The starting design is a nanobody directed at a helix-hairpin-helix domain-containing protein from Methanosarcinales. All structures and effects on binding are computed, and none has been tested experimentally.

Target sequence: MNKMRFDVKCVKECLAKNKIVYTVRTWEGYTALSNVEVEGIGPCTKKRLMRVTGKEDLTKYLSLSGFGSLDDWWSKIRSFGACSGWLFEVRVIPVYSFSLPERFL

Starting nanobody sequence: QVQLQESGGGLVQAGGSLRLSCAASGRTFLSSYMGWYRQAPGKERELVATIFPGMPDIYADSVRGRFTIARDNAKNTVYLQMNSLNPEDTAVYYCNALLVNPKTKEASWYWGQGTQVTVSS

Here is the predicted structure of the unmutated complex.
Amino acid sequence: MNKMRFDVKCVKECLAKNKIVYTVRTWEGYTALSNVEVEGIGPCTKKRLMRVTGKEDLTKYLSLSGFGSLDDWWSKIRSFGACSGWLFEVRVIPVYSFSLPERFL
Amino acid sequence: QVQLQESGGGLVQAGGSLRLSCAASGRTFLSSYMGWYRQAPGKERELVATIFPGMPDIYADSVRGRFTIARDNAKNTVYLQMNSLNPEDTAVYYCNALLVNPKTKEASWYWGQGTQVTVSS
């Protein structure tokens, strides 16, 4: 199972808290749908949503991005040397939330 | 120990349908996260569909509206109904499951051996 790294603290904290985050990745070759492991959080689904070419593409995803504003989010994307990328939805698989101990005991 | 066995693959003409089955043994998967992956020659393995209690079913965009994942808990089996097949769907299809060990609380992935689906034009 492939690992997915989150170097931006507010993005990782959003995933941990909300069990979902929207994040942009800027290099090519991404699989459209996969499972990934996130250190400290666990297994997730990772789904490619759309090509991002401007900050207005991100408006409806801001509240689950970990950023407080579109300008902060876009500035962070640009700091990685890119002006475009793919928007991903990353969602925690709640394997422990549906465990029924009496069924297994 | 958990074992997954796929069946239902084969050769089908474009526009046709197939239903894949994934039978699990050794442990119930009523609460497990299960999915179908596929791998075409020269390509990376990709997730096609997933099913898990308490989450919506998830599909790759390339199969949305054509494929349906379903679970029959009484038979401990997951199905992938594949309709309107095209040659781009040609691949080895793998079933998998994510199970929590009740003693260690660790989650582990289990994989079947795969079943070939070939769609001719």

Residues are numbered sequentially along each chain, without an antibody numbering scheme. The nanobody uses both its framework and its CDR loops to cover the target's strands and the loop after them. Binder Tyr33, in CDR1, hydrogen-bonds to target Asn35 and rests against Thr45 and Ile93. In the framework, Tyr37 also bonds to target Asn35, Leu47 forms a backbone hydrogen bond with target Leu33, and Asp61 pairs with target Lys47. Phe52 in CDR2 and Leu98 and Val100 in CDR3 lie along the target's largely hydrophobic Ile93 to Tyr96 stretch.

Each mutant is built on and compared with the reference, the best design up to that point.

## Mutant 1: positions 55 and 96

With tryptophan in place of Met55 and phenylalanine in place of Asn96, the nanobody is a better predicted binder. In CDR2, methionine touches only target Pro94, whereas the broad indole ring also covers Thr45, Arg91 and Ile93. Binder Phe96, in CDR3, grazes target Asn35, where asparagine had no steady contact. The added buried surface at position 55 is the likelier cause, although the mutations are not tested separately. This mutant becomes the reference.

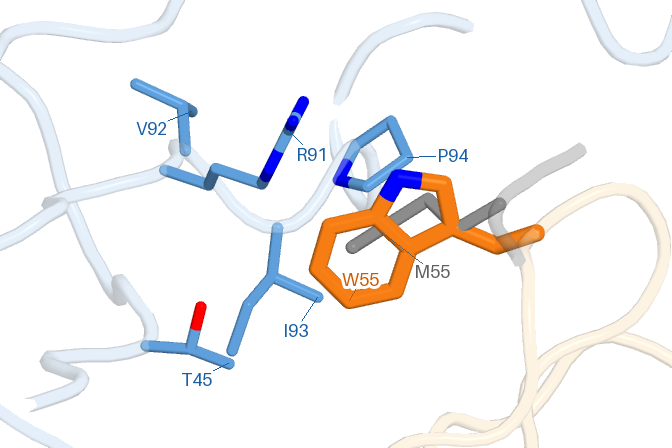
Tryptophan (orange) in place of Met55 (gray), with target Thr45, Arg91, Ile93 and Pro94 in blue. Throughout, dashed lines are the polar contacts of just the one model drawn; the discussion ignores those that don't recur across predictions.

## Mutant 2: positions 33 and 52

Histidine in place of Tyr33 and asparagine in place of Phe52 make predicted binding much weaker. The shorter histidine keeps target Ile93 but loses Asn35. Asn52 hydrogen-bonds to the backbone of target Pro94, yet gives up the phenyl ring's contacts with Ile93 and Val95. The pose shifts, and new contacts elsewhere apparently cannot make up for the two larger rings.

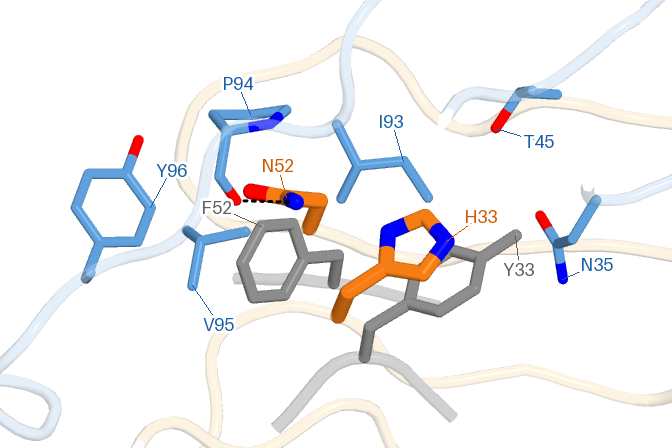
Histidine in place of Tyr33 and asparagine in place of Phe52, near target Asn35 and Ile93 to Val95.

## Mutant 3: positions 55 and 59

Asparagine in place of Trp55, with lysine in place of Tyr59, gives a far poorer predicted binder. No reliable pose emerges, so the new contacts are unknown. In the reference, Tyr59 of CDR2 only brushes target Leu33, while Trp55 spans a broad patch that a small amide could not cover. That loss may contribute, as may the added charge.

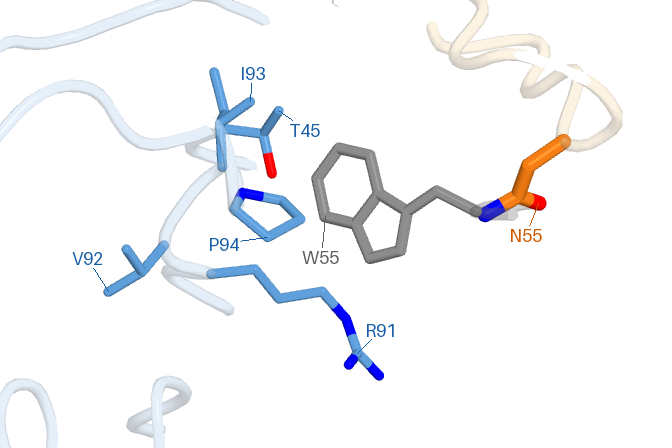
Asparagine in place of Trp55, overlaid on the reference pose beside target Arg91, Ile93 and Pro94.

## Mutant 4: positions 33 and 58

Predicted binding is greatly reduced with asparagine in place of Tyr33 and methionine in place of Ile58. The complex cannot be modeled with confidence. Methionine keeps the hydrophobic character of Ile58, which lies against target Leu33 in the reference. Asparagine is the more drastic change, and is probably too short to engage target Asn35 and Ile93 as tyrosine does.

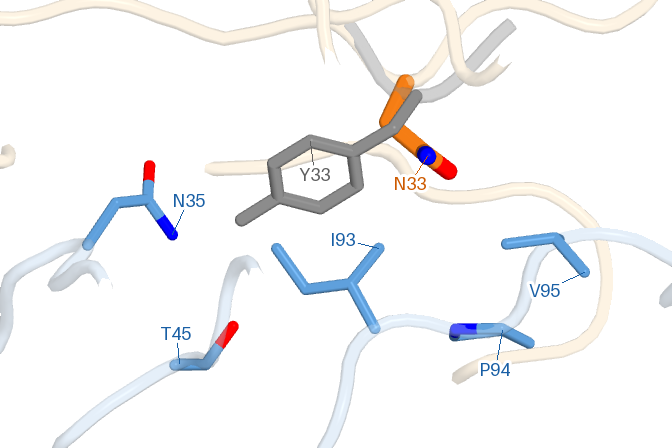
Asparagine in place of Tyr33, with target Asn35, Thr45 and Ile93.

## Mutant 5: positions 33 and 59

Glutamine in place of Tyr33 and asparagine in place of Tyr59 yield a much poorer predicted binder. The nanobody adopts a different pose, in which Gln33 hydrogen-bonds to target Asn35 and Thr45 and still meets Ile93. Binder Asn59 only skims target Leu33 and Lys47. Hydrogen bonding from position 33 is therefore not enough here, which suggests that the ring's shape also matters.

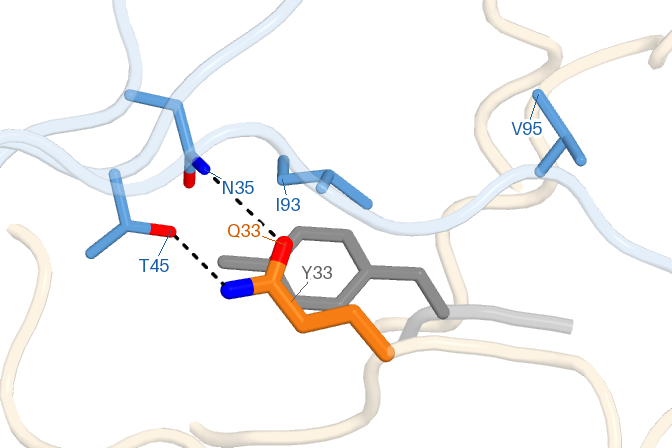
Glutamine in place of Tyr33, with target Asn35, Thr45 and Ile93.

## Mutant 6: positions 33 and 55

With serine in place of Tyr33 and glycine in place of Trp55, predicted binding is weaker. Serine loses target Asn35 and hardly reaches Ile93, and glycine holds none of tryptophan's contacts. The pose shifts, bringing binder Pro53 against target Tyr96 and binder Ile58 against target Thr45. Such repacking may soften the loss, but the contacts do not clearly explain why removing both rings costs less than the preceding mutations.

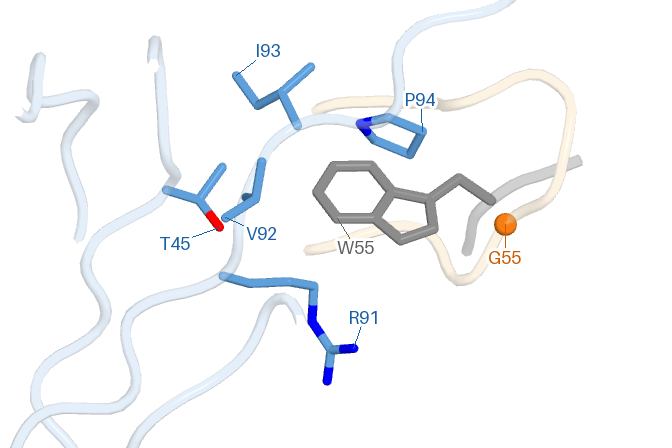
Glycine in place of Trp55, with target Thr45, Arg91, Ile93 and Pro94.

## Mutant 7: positions 33 and 52

Predicted binding is far weaker with glutamine in place of Tyr33 and aspartate in place of Phe52. The model finds no dependable arrangement. In the reference, Phe52 lies on target Ile93, Pro94 and Val95, whose nonpolar side chains would offer a carboxylate nothing in return for shedding its water. The loss of Tyr33 probably adds to the penalty.

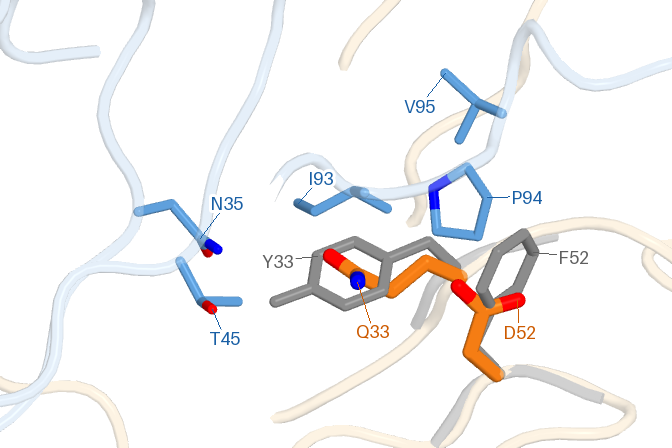
Glutamine in place of Tyr33 and aspartate in place of Phe52, overlaid on the reference pose near target Asn35 and Ile93 to Val95.

## Mutant 8: positions 31 and 58

Threonine in place of Ser31 and glutamate in place of Ile58 improve predicted binding. Thr31, in CDR1, meets target Tyr96, where serine had no lasting contact. Glu58 keeps isoleucine's contact with target Leu33 and adds a salt bridge to target Lys47. Glutamate seems suited to this boundary, offering methylene groups to the leucine and a charge to the lysine.

The pose also shifts. Binder Val2 and Thr28 reach target Phe98, with Thr28 also meeting Ser97, while binder Tyr37 and Leu47 lose their bonds to the target backbone and Phe52 leaves target Ile93. The gain cannot be assigned to either mutation alone, and both enter the reference.

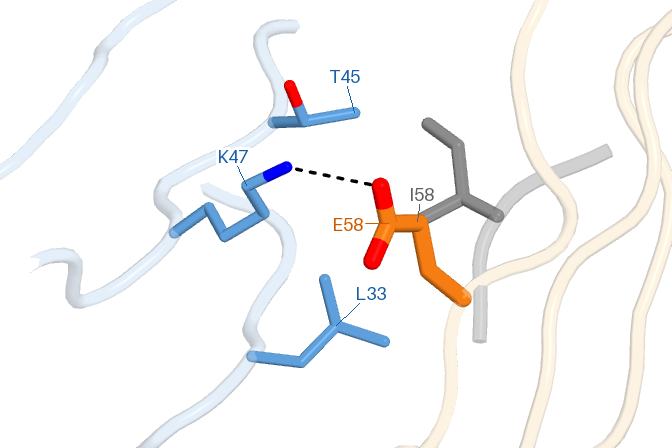
Glutamate in place of Ile58, with target Leu33, Thr45 and Lys47.

## Mutant 9: positions 33 and 99

The mutant with valine in place of Tyr33 and tyrosine in place of Leu99 is a far poorer predicted binder. Its placement on the target is uncertain. Valine is hydrophobic but short, and cannot reproduce tyrosine's hydrogen bond to target Asn35. Leu99, in CDR3, contacts target Phe98 in the reference, and whether a ring fits there cannot be judged from this pair.

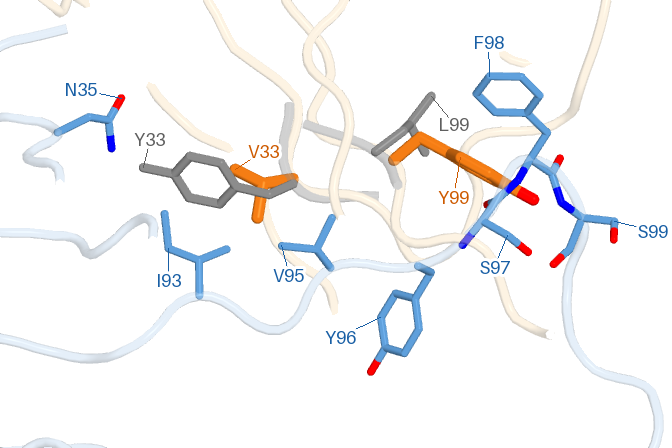
Valine in place of Tyr33 and tyrosine in place of Leu99, overlaid on the reference pose near target Asn35, Ile93 and Phe98.

## Mutant 10: positions 33 and 100

Lysine in place of Tyr33, together with threonine in place of Val100, sharply reduces predicted binding. No trustworthy pose is obtained. Lysine would put a flexible, charged chain on the uncharged patch of target Asn35, Thr45 and Ile93. Threonine resembles valine in shape but adds polarity where Val100 lies along target Val95, Tyr96 and Ser97. Either could be unfavorable.

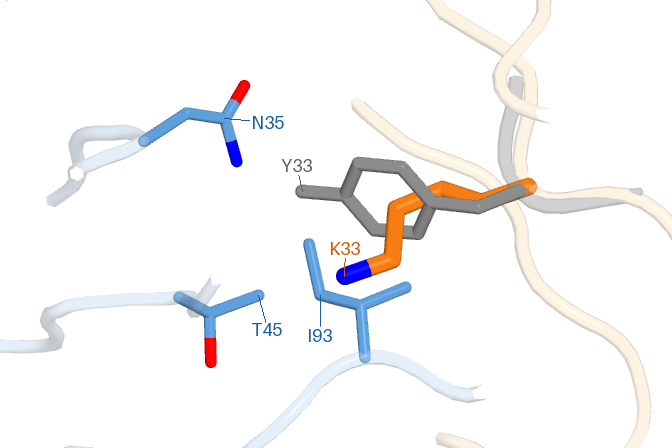
Lysine in place of Tyr33, overlaid on the reference pose beside target Asn35, Thr45 and Ile93.

## Mutant 11: positions 31 and 99

With valine in place of Thr31 and phenylalanine in place of Leu99, predicted binding is much weaker. Val31 scarcely touches target Tyr96, which threonine packed against, and Phe99 meets Tyr96 instead of leucine's partner, Phe98. The pose shifts, and binder Val2 and Thr28 lose their contacts with the target loop. The bulkier ring may displace that loop, though the missing threonine hydroxyl could also matter.

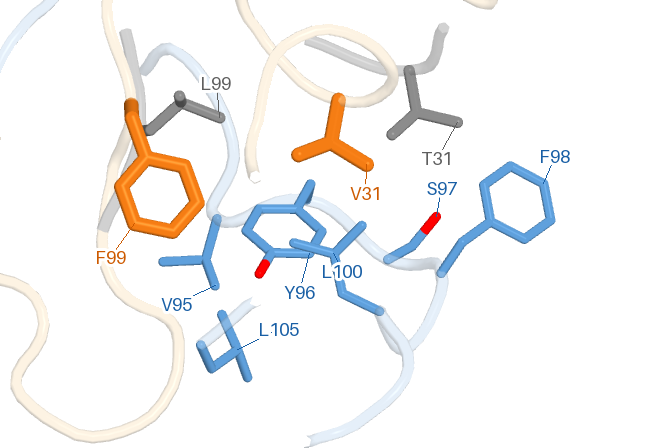
Valine in place of Thr31 and phenylalanine in place of Leu99, near target Tyr96 and Phe98.

## Mutant 12: positions 33 and 98

Predicted binding is greatly reduced by arginine in place of Tyr33 and isoleucine in place of Leu98. The modeled pose is too uncertain to interpret. Arginine has a flat end group but, like lysine, brings charge to a neutral patch. In the reference, Leu98 of CDR3 fits against target Pro43, Ile93 and Val95, and isoleucine's branching nearer the backbone might disturb that fit.

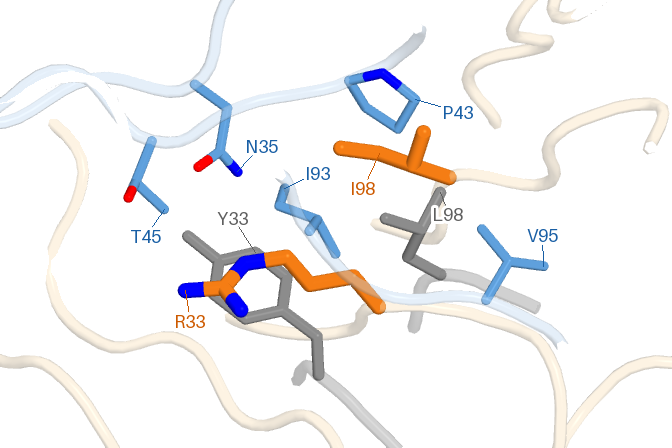
Arginine in place of Tyr33 and isoleucine in place of Leu98, with target Asn35, Pro43, Ile93 and Val95.

## Mutant 13: positions 100 and 107

Phenylalanine in place of Val100 and proline in place of Ala107 produce a better predicted binder. Phe100 keeps only target Ser97, giving up valine's packing on Val95 and Tyr96 and its backbone hydrogen bond to Tyr96. Pro107 retains alanine's contacts with target Pro43 and Val95. Nearby, binder Trp109 gains contact with target Pro43 and a hydrogen bond to Glu37, while binder Val2 and Thr28 leave the target loop.

Proline may stiffen CDR3 in a favorable shape, but the contacts alone do not account for the improvement. Both mutations are carried into the reference.

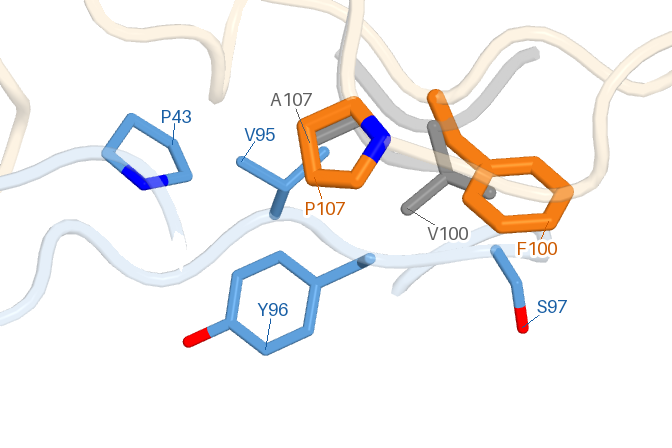
Phenylalanine in place of Val100 and proline in place of Ala107, with target Pro43 and Val95 to Ser97.

## Mutant 14: positions 28 and 99

Serine in place of Thr28 and alanine in place of Leu99 leave predicted binding essentially unchanged. Neither side chain at position 28 has a steady target contact, and alanine, like leucine in this reference, only grazes target Val95. Binder Trp109 loses its bond to target Glu37 without evident cost. The reference is retained.

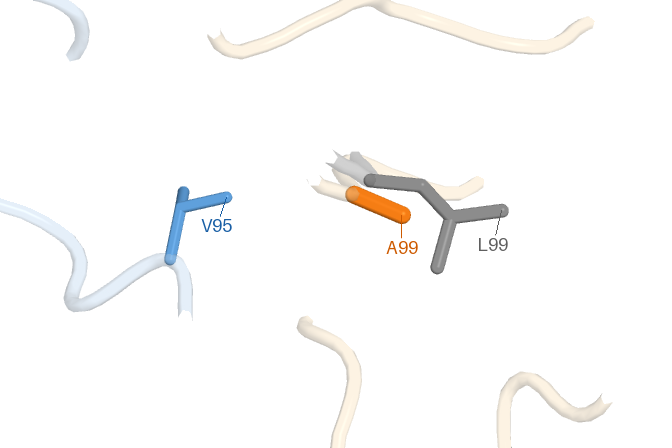
Alanine in place of Leu99, beside target Val95.

## Mutant 15: positions 28 and 56

Predicted binding is about the same with serine in place of both Thr28 and Pro56. Ser28 now brushes target Ser99, and position 56 in CDR2 makes no stable contact before or after. Binder Thr31 regains target Tyr96 as Trp109 loses its bond to target Glu37. Both mutated sites appear peripheral, and neither mutation is kept.

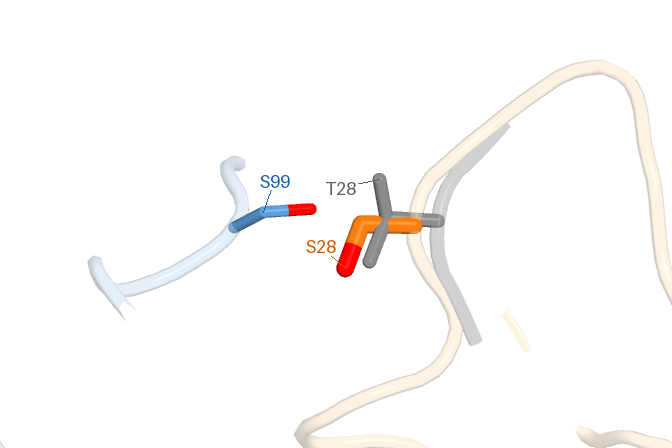
Serine in place of Thr28, beside target Ser99.

## Mutant 16: positions 56 and 99

Combining serine in place of Pro56 with alanine in place of Leu99 has little effect on predicted binding. Position 56 stays clear of the target, and position 99 remains in marginal contact with target Val95. Binder Thr31 picks up target Tyr96, while Pro107 loses target Pro43 and Trp109 its bond to Glu37. These contacts seem individually dispensable, and the reference stands.

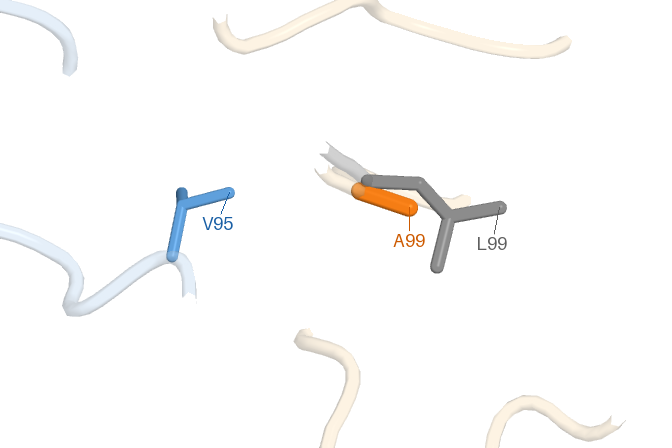
Alanine in place of Leu99, with target Val95.

## Mutant 17: positions 52 and 100

Tryptophan in place of Phe52 and tyrosine in place of Phe100 give a poorer predicted binder. Trp52 touches only target Pro94, as phenylalanine did, and Tyr100 adds target Tyr96 to the Ser97 contact. However, binder Trp55 loses target Ile93 and Pro94, and Trp109 loses its bond to Glu37. The larger ring at position 52 may crowd Trp55 off its patch, although an effect of Tyr100 is not excluded.

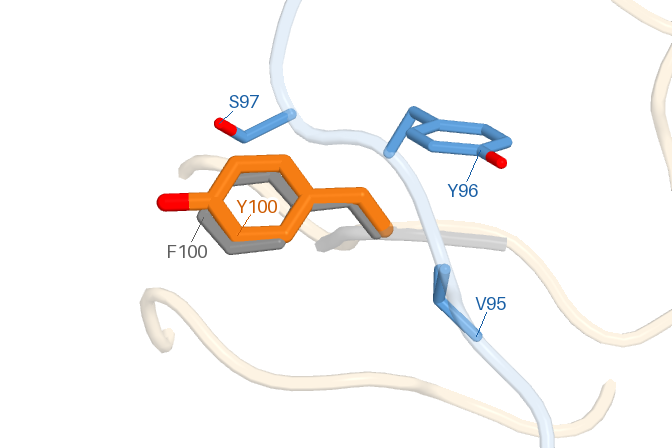
Tyrosine in place of Phe100, with target Val95, Tyr96 and Ser97.

## The final design

Mutant 13 is the best design overall, with a confidently modeled interface and far stronger predicted binding than the start. It carries the mutations to Thr31, Trp55, Glu58, Phe96, Phe100 and Pro107.

Final nanobody sequence: QVQLQESGGGLVQAGGSLRLSCAASGRTFLTSYMGWYRQAPGKERELVATIFPGWPDEYADSVRGRFTIARDNAKNTVYLQMNSLNPEDTAVYYCFALLFNPKTKEPSWYWGQGTQVTVSS

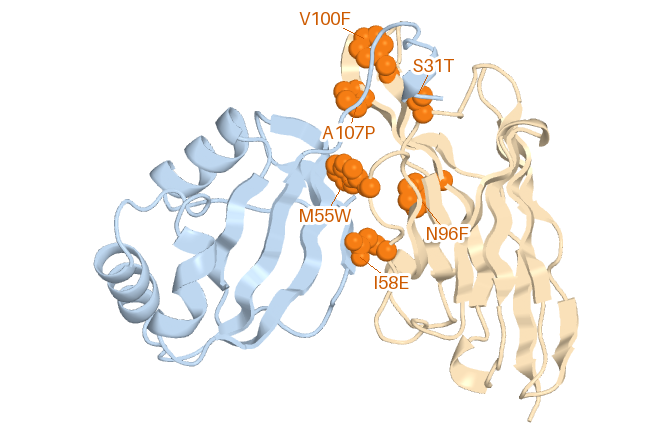
The final complex, with the target in pale blue, the nanobody in pale orange and side chains that differ from the start as orange spheres.

The predictions favor a binder that covers the target's hydrophobic Pro43, Ile93, Pro94 and Val95 while hydrogen-bonding to Asn35. Binder Tyr33 serves both needs, bonding to Asn35 and packing on Ile93. Every mutant lacking it is a poorer predicted binder, though each carries a second mutation. The favored hydrophobic cover comes from phenylalanine at binder position 52, tryptophan at 55, leucine at 98 and proline at 107, with Phe100 and Trp109 alongside. Framework Tyr37 and Leu47 hold the target's Leu33 to Asn35 strand. Acidic side chains suit the basic edge, where binder Glu58 pairs with target Lys47 and binder Asp61 with target Arg48.

Binder positions 28, 56 and 99 tolerate small side chains. Within the limits of paired mutations, the predictions argue against replacing Tyr33, putting small or polar residues at 52 or 55, enlarging Phe52, or placing an aromatic ring at 99.